Student: How can a binder cover an exposed aromatic ring while also satisfying the charged side chains around it? That is the problem at this site on a Fur family ferric uptake transcriptional regulator from Bacillota.

The target is: MNIEERIENAVKKMGTRNTQPRQIIAEKMKELGRTGALFSAEELWQELRRTHPEIGRATIFRSIEKLVEFKVLDRIQFEDGDHYFRVCCLEGHHYHLACTRCRRILEFENDSAAQQLSIIAKQANFDIEKRALTIFGCCEACRKNARN

The starting minibinder is: SRESGTAAGLPISLSVSADDVLRLTADGETLTVSDYDMSFSLLLEFLYAVVDDRNERRGAAGASSSLAQEAELRRFLEERYAAVMREARRRRQ

Predicted structure:
Amino acid sequence: MNIEERIENAVKKMGTRNTQPRQIIAEKMKELGRTGALFSAEELWQELRRTHPEIGRATIFRSIEKLVEFKVLDRIQFEDGDHYFRVCCLEGHHYHLACTRCRRILEFENDSAAQQLSIIAKQANFDIEKRALTIFGCCEACRKNARN
Amino acid sequence: SRESGTAAGLPISLSVSADDVLRLTADGETLTVSDYDMSFSLLLEFLYAVVDDRNERRGAAGASSSLAQEAELRRFLEERYAAVMREARRRRQ
């Protein structure tokens, strides 16, 4: 199922009441999915309010949380507590490398990494609940700038 | 159980739903949270969003919450969150 179909299905699961704001958000998610852009709830609200001033922050926040629950969005929380989101193009277990300085994201799948994490979790009697895992670090560009 | 009151001028209710998810209603807006590890921060950020929307309706576009309003909202959750979480975890056992 492609990402646009997943977005449409998630919007249907969010219910039928007050459908115009949900459709506006759905179309924006399709656009963001095509670019892979990282965004915050504030950035999304600011962008949408320019053409749809009736959409409040609470509606955006609630919609984002449902889209995370339905696995359309991945949440990435940096150490300063800021939450960012990215449309998830991968349906299986996947990983993010997130730069703490420039917030660049590299998304990937790796079966060997997934297998090793599963072995560790089983040995500790853990169920891995999250489908996406984020590893924070410093990208090459930022490391070169810091050395200079 | 249900924990209700008013903070920063918002009527607020926090409870555990029949499906064992946290439910927060503030000024007619509702958020449900199933990820208990992040629930305090998510609930608090939602309250900020609701009060920011209210402040914008009353004043200037893009108006945001004051430190005093944020402190009231945080205190509201701090006083009630532990009781609701004890009930939520009990149901999942």

Tutor: The structures, and every verdict on whether a change helps binding, come from computation rather than measurement. Each design is built from the best so far, the reference, and compared with it. Residues are the binder's unless marked as the target's.

Student: Good or bad for binding: L31A with D35S?

Tutor: Very bad, by prediction. Strand residue Leu31 lies against target Phe61 and Glu65, while loop residue Asp35 pairs with target Lys130. The design gives up both nonpolar surface and a charge, and no reliable complex emerges.

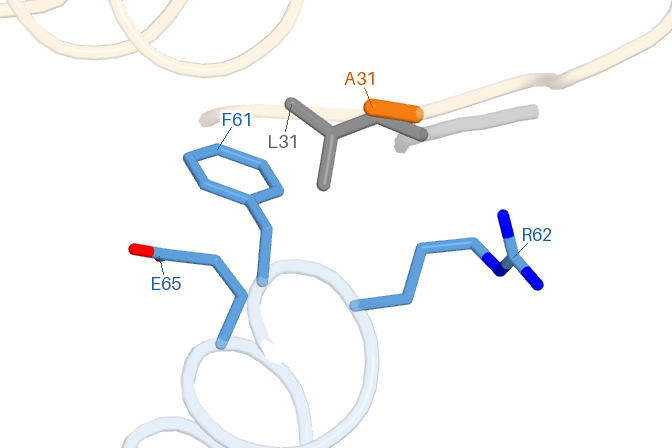
L31A near target Phe61, Arg62 and Glu65, with the old side chain gray, the new orange and target residues blue. Throughout, dashed lines are the polar contacts of just the one model drawn; the description keeps to bonds found in a majority of the models.

Student: How do D35A and E56W alter recognition of the target?

Tutor: Predicted recognition worsens sharply. Glu56, on the first helix, forms salt bridges with target Arg49 and Arg57. Tryptophan cannot replace that charge, and Asp35 loses its own too.

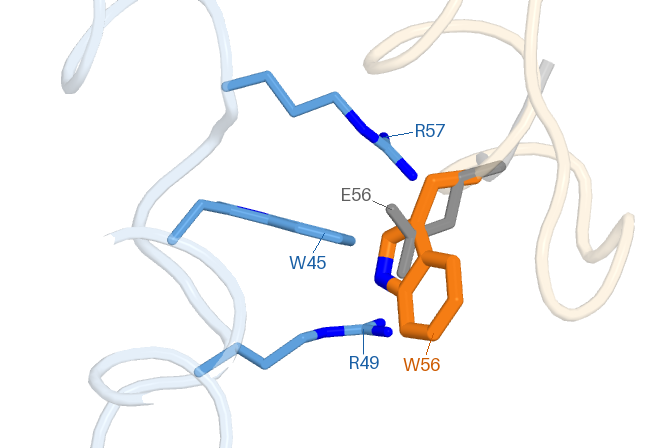
E56W overlaid on the reference pose, near target Trp45, Arg49 and Arg57.

Student: True or false: M38V with A49G would favor binding.

Tutor: False; it is expected to strongly disfavor binding. In the first helix, Met38 touches target Arg75 and Ala49 touches target Arg57. Both replacements are shorter and less suited to helices, so packing or helix stability may suffer.

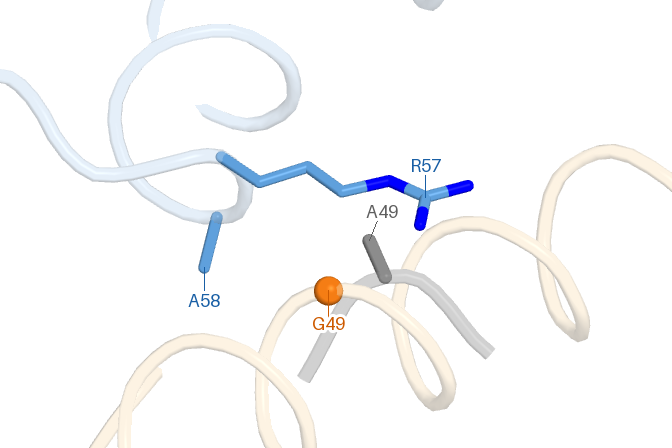
A49G near target Arg57 and Ala58.

Student: Would L31F with E45R be a step backward?

Tutor: No, a predicted step forward, and this becomes the reference. Phe31 keeps leucine's partners, target Phe61 and Glu65, but offers an aromatic face. Helix residue Arg45 still meets target Phe61 and now reaches target His83. Elsewhere, Asp52 gains a salt bridge to target Arg57, while links to target Lys66 and Lys130 disappear. Either substitution could be responsible.

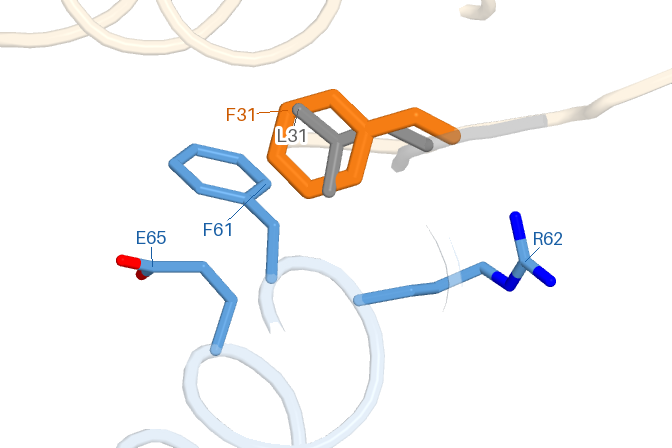
L31F near target Phe61, Arg62 and Glu65.

Student: Do F31M and F46L make the association less stable?

Tutor: Yes, much less stable in the model. Phe31 and helix residue Phe46 both contact target Phe61. The replacements remain hydrophobic, which suggests that ring shape or size matters at one position or both.

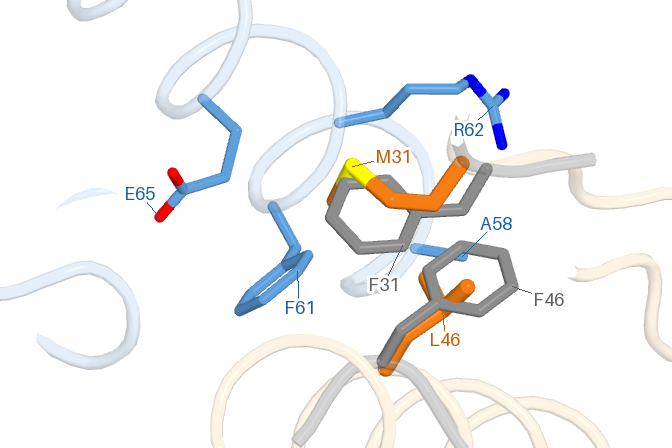
F31M and F46L overlaid on the reference pose, near target Ala58, Phe61, Arg62 and Glu65.

Student: Is R45L with A49E good or bad?

Tutor: Very bad for predicted binding. Leucine may fall short of target His83, which Arg45 reaches. Glutamate near target Arg57 sounds attractive, but Ala49 already sits against that residue, so room may be lacking.

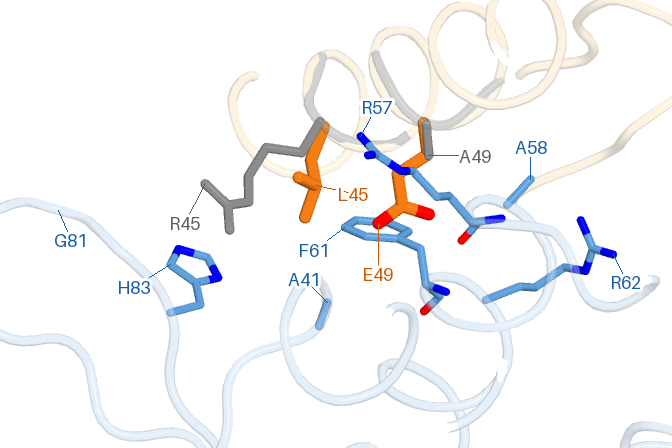
R45L and A49E overlaid on the reference pose, near target Arg57, Phe61 and His83.

Student: What happens to recognition with E29D and F31K?

Tutor: It is computed to deteriorate greatly. Strand residue Glu29 touches target Ala58 and pairs with target Arg62. Aspartate keeps the charge with less reach, while Lys31 would put a charge beside target Phe61.

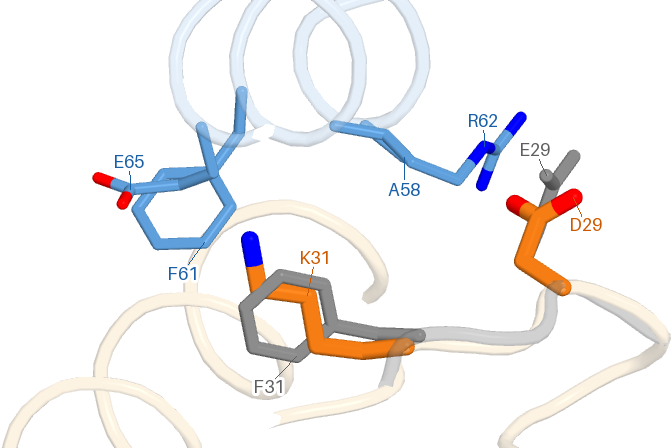
E29D and F31K overlaid on the reference pose, near target Ala58, Phe61, Arg62 and Glu65.

Student: True or false: F31W with L42A would help binding.

Tutor: False; predicted binding is far worse. Tryptophan may be too bulky where Phe31 meets target Phe61, and alanine trims helix residue Leu42, which rests on target Glu65. With no dependable bound structure, both explanations are tentative.

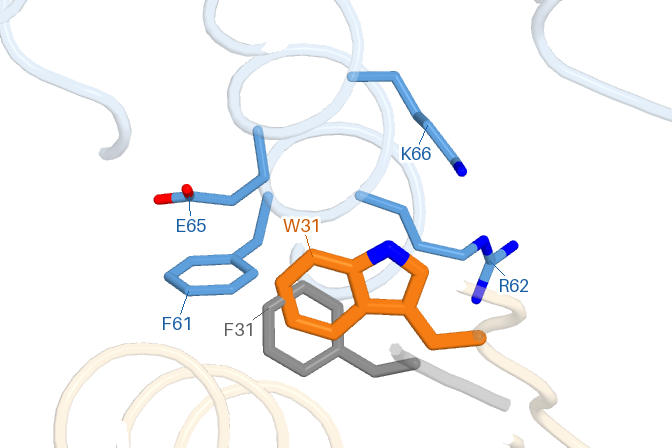
F31W near target Phe61, Arg62, Glu65 and Lys66.

Student: Would D53N with E56K set the binder back?

Tutor: Yes, modelled binding worsens greatly. Helix residue Asp53 hydrogen-bonds to the backbone of target Arg57 and Ala58, a job neutral asparagine may do less well. Lys56 would face target Arg49 with a like charge, replacing a salt bridge.

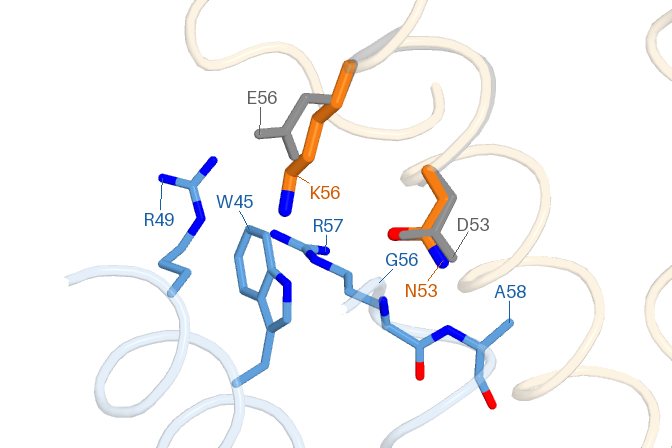
D53N and E56K overlaid on the reference pose, near target Trp45, Arg49, Arg57 and Ala58.

Student: Do V33T and R91A destabilize the association?

Tutor: No, it is predicted to become more stable, and both carry forward into the reference. Neither strand position 33 nor position 91 in the second helix consistently touches the target, before or after. Leu42 gains contact with target Phe61, and Arg45 a hydrogen bond to target His83, but the contacts don't explain how.

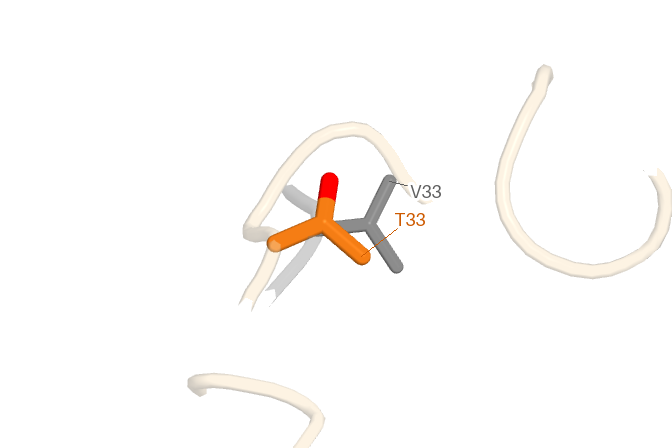
V33T, with no target residue near enough to draw.

Student: Good or bad: F31A with L42Y?

Tutor: Very bad, the prediction says. Tyr42 keeps target Phe61 and adds target Glu65, but Ala31 loses both and only grazes target Arg62. Hydrogen bonds from Thr30 to target Arg62 and from Arg45 to target Gly81 also go. A ring at 42 apparently cannot replace the one at 31.

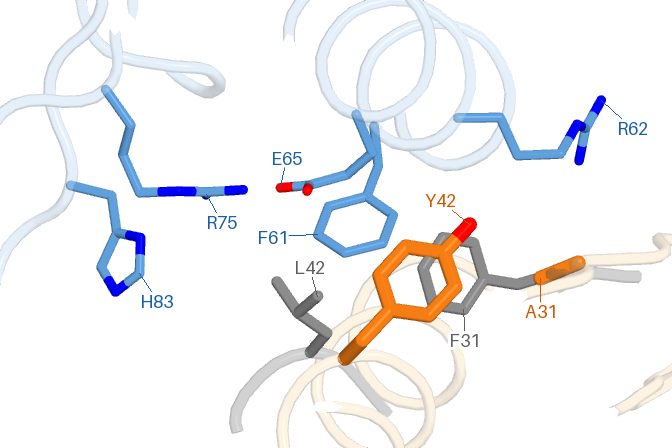
F31A and L42Y near target Phe61, Arg62 and Glu65.

Student: How do A49E and E56D affect recognition?

Tutor: Predicted recognition is far poorer. Glu49 may again crowd target Arg57. Asp56 stays acidic but may be too short for Glu56's partners, target Trp45, Arg49 and Arg57.

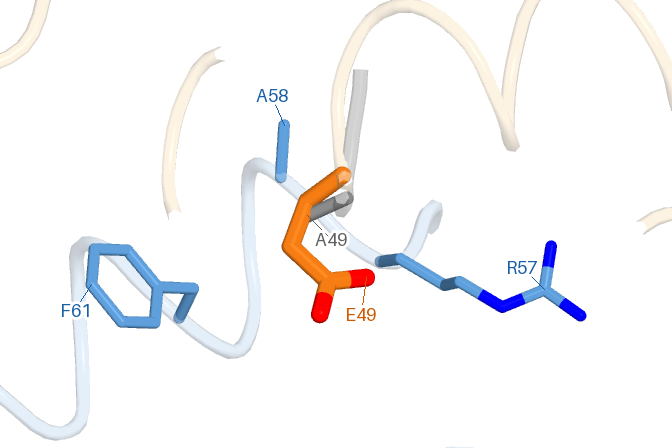
A49E near target Arg57, Ala58 and Phe61.

Student: True or false: T30A with L42K would favor binding.

Tutor: False; binding is expected to weaken. Position 30 keeps its hydrogen bond to target Arg62, since it uses its backbone. Lys42 leaves target Phe61 for target Glu65 and approaches target Arg75. Lost packing and repulsion plausibly outweigh new hydrogen bonds elsewhere, to target Lys66 and His83.

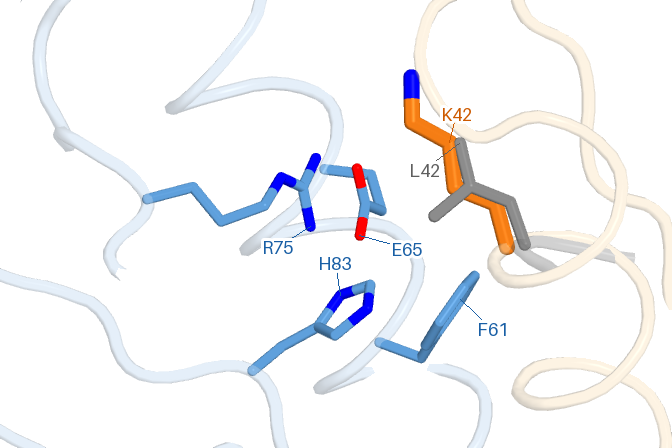
L42K near target Phe61, Glu65, Arg75 and His83.

Student: Would M38A with F46L be a step backward?

Tutor: Yes, a large one for predicted binding. Ala38 lets go of target Arg75, and Leu46 keeps target Phe61 but loses target Ala58. Phe31, Leu42 and Arg45 all slip off target Phe61, and new contacts from Ala49 seem not to compensate.

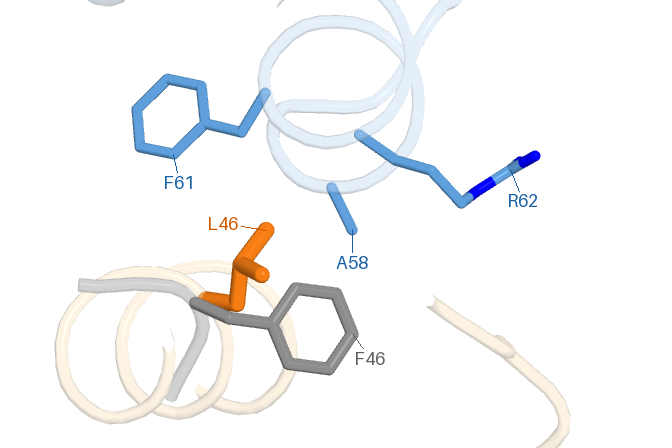
F46L near target Ala58, Phe61 and Arg62.

Student: Is the association less stable with E29M and F31Q?

Tutor: Yes, far less, as modelled. Methionine cannot form Glu29's salt bridge with target Arg62, and glutamine offers target Phe61 a polar amide in place of a ring.

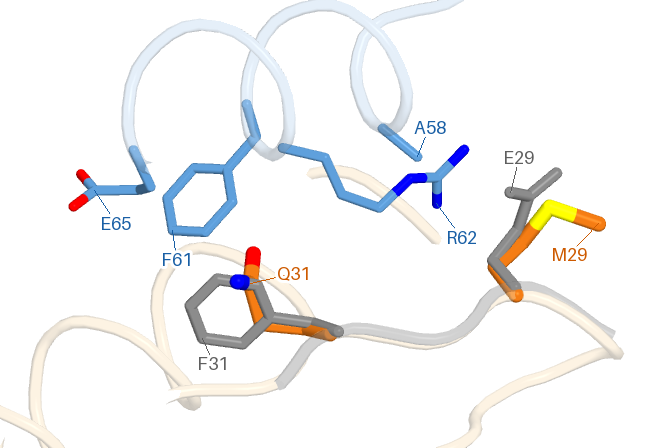
E29M and F31Q overlaid on the reference pose, near target Ala58, Phe61, Arg62 and Glu65.

Student: Are E29R and F46V good or bad?

Tutor: Very bad for computed binding. Arg29 probably repels target Arg62, which glutamate attracts, and valine has less surface than Phe46 for covering target Ala58 and Phe61.

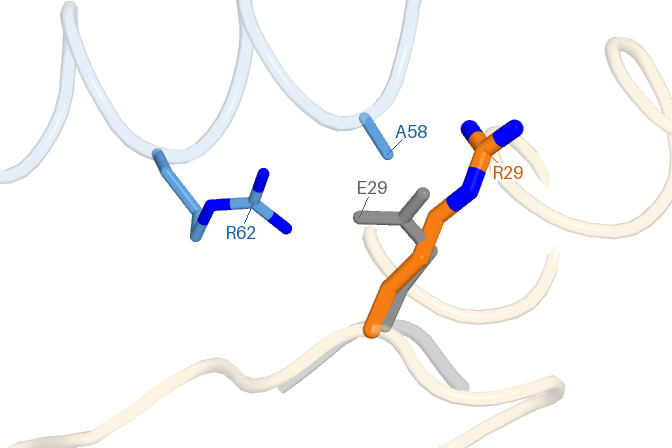
E29R overlaid on the reference pose, near target Ala58 and Arg62.

Student: How does recognition respond to A49L with D53Y?

Tutor: It is predicted to worsen severely. Both add bulk where the helix lies close to target Gly56 and Arg57, and tyrosine removes the carboxylate that bonds to the target's backbone. Crowding and lost hydrogen bonding may both contribute.

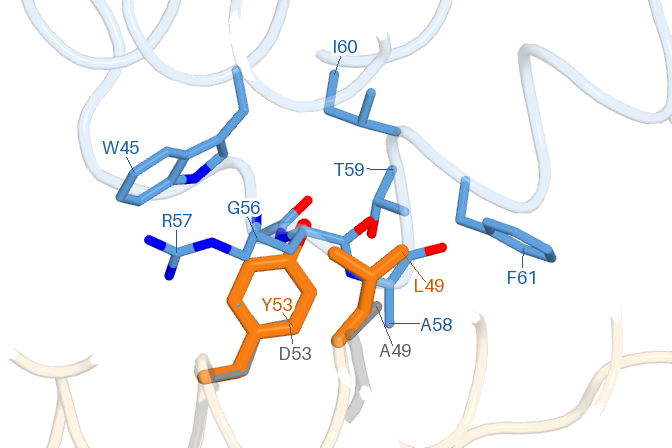
A49L and D53Y overlaid on the reference pose, near target Gly56, Arg57, Ala58 and Phe61.

Student: Which design is best overall?

Tutor: The one carrying L31F, V33T, E45R and R91A. It is predicted to be far better than the start, with a confidently modelled interface.

Its sequence is: SRESGTAAGLPISLSVSADDVLRLTADGETFTTSDYDMSFSLLLRFLYAVVDDRNERRGAAGASSSLAQEAELRRFLEERYAAVMREARRARQ

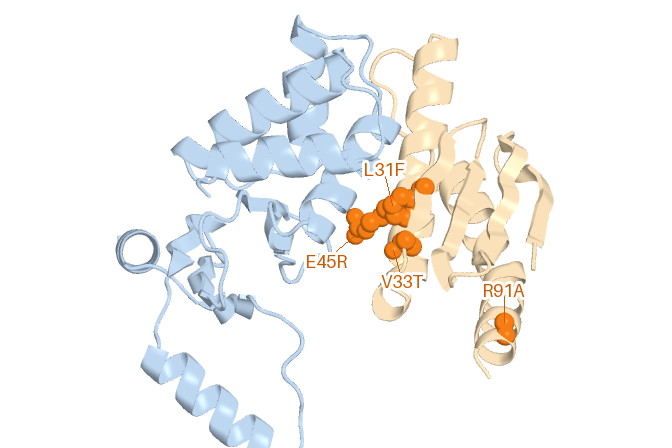
The final complex, with the target pale blue, the binder pale orange and substituted side chains as orange spheres.

Student: So what does this target want from a binder?

Tutor: The predictions favor surrounding target Phe61 with phenylalanines at 31 and 46 and leucine at 42. Long side chains extend that patch: Arg45 to target Gly81 and His83, and Met38 to target Arg75. They also favor acids facing the target's arginines: Glu29 for target Arg62, Asp52 for target Arg57, and Glu56 for target Arg49 and Arg57. Asp53 holds the target's backbone, with a small alanine nearby at 49.

Designs fare poorly when they replace those phenylalanines, shorten, neutralize or reverse the acids at 29 and 56, or replace Met38, Ala49 or Asp53. Because the substitutions come in pairs, each position's preference remains an inference.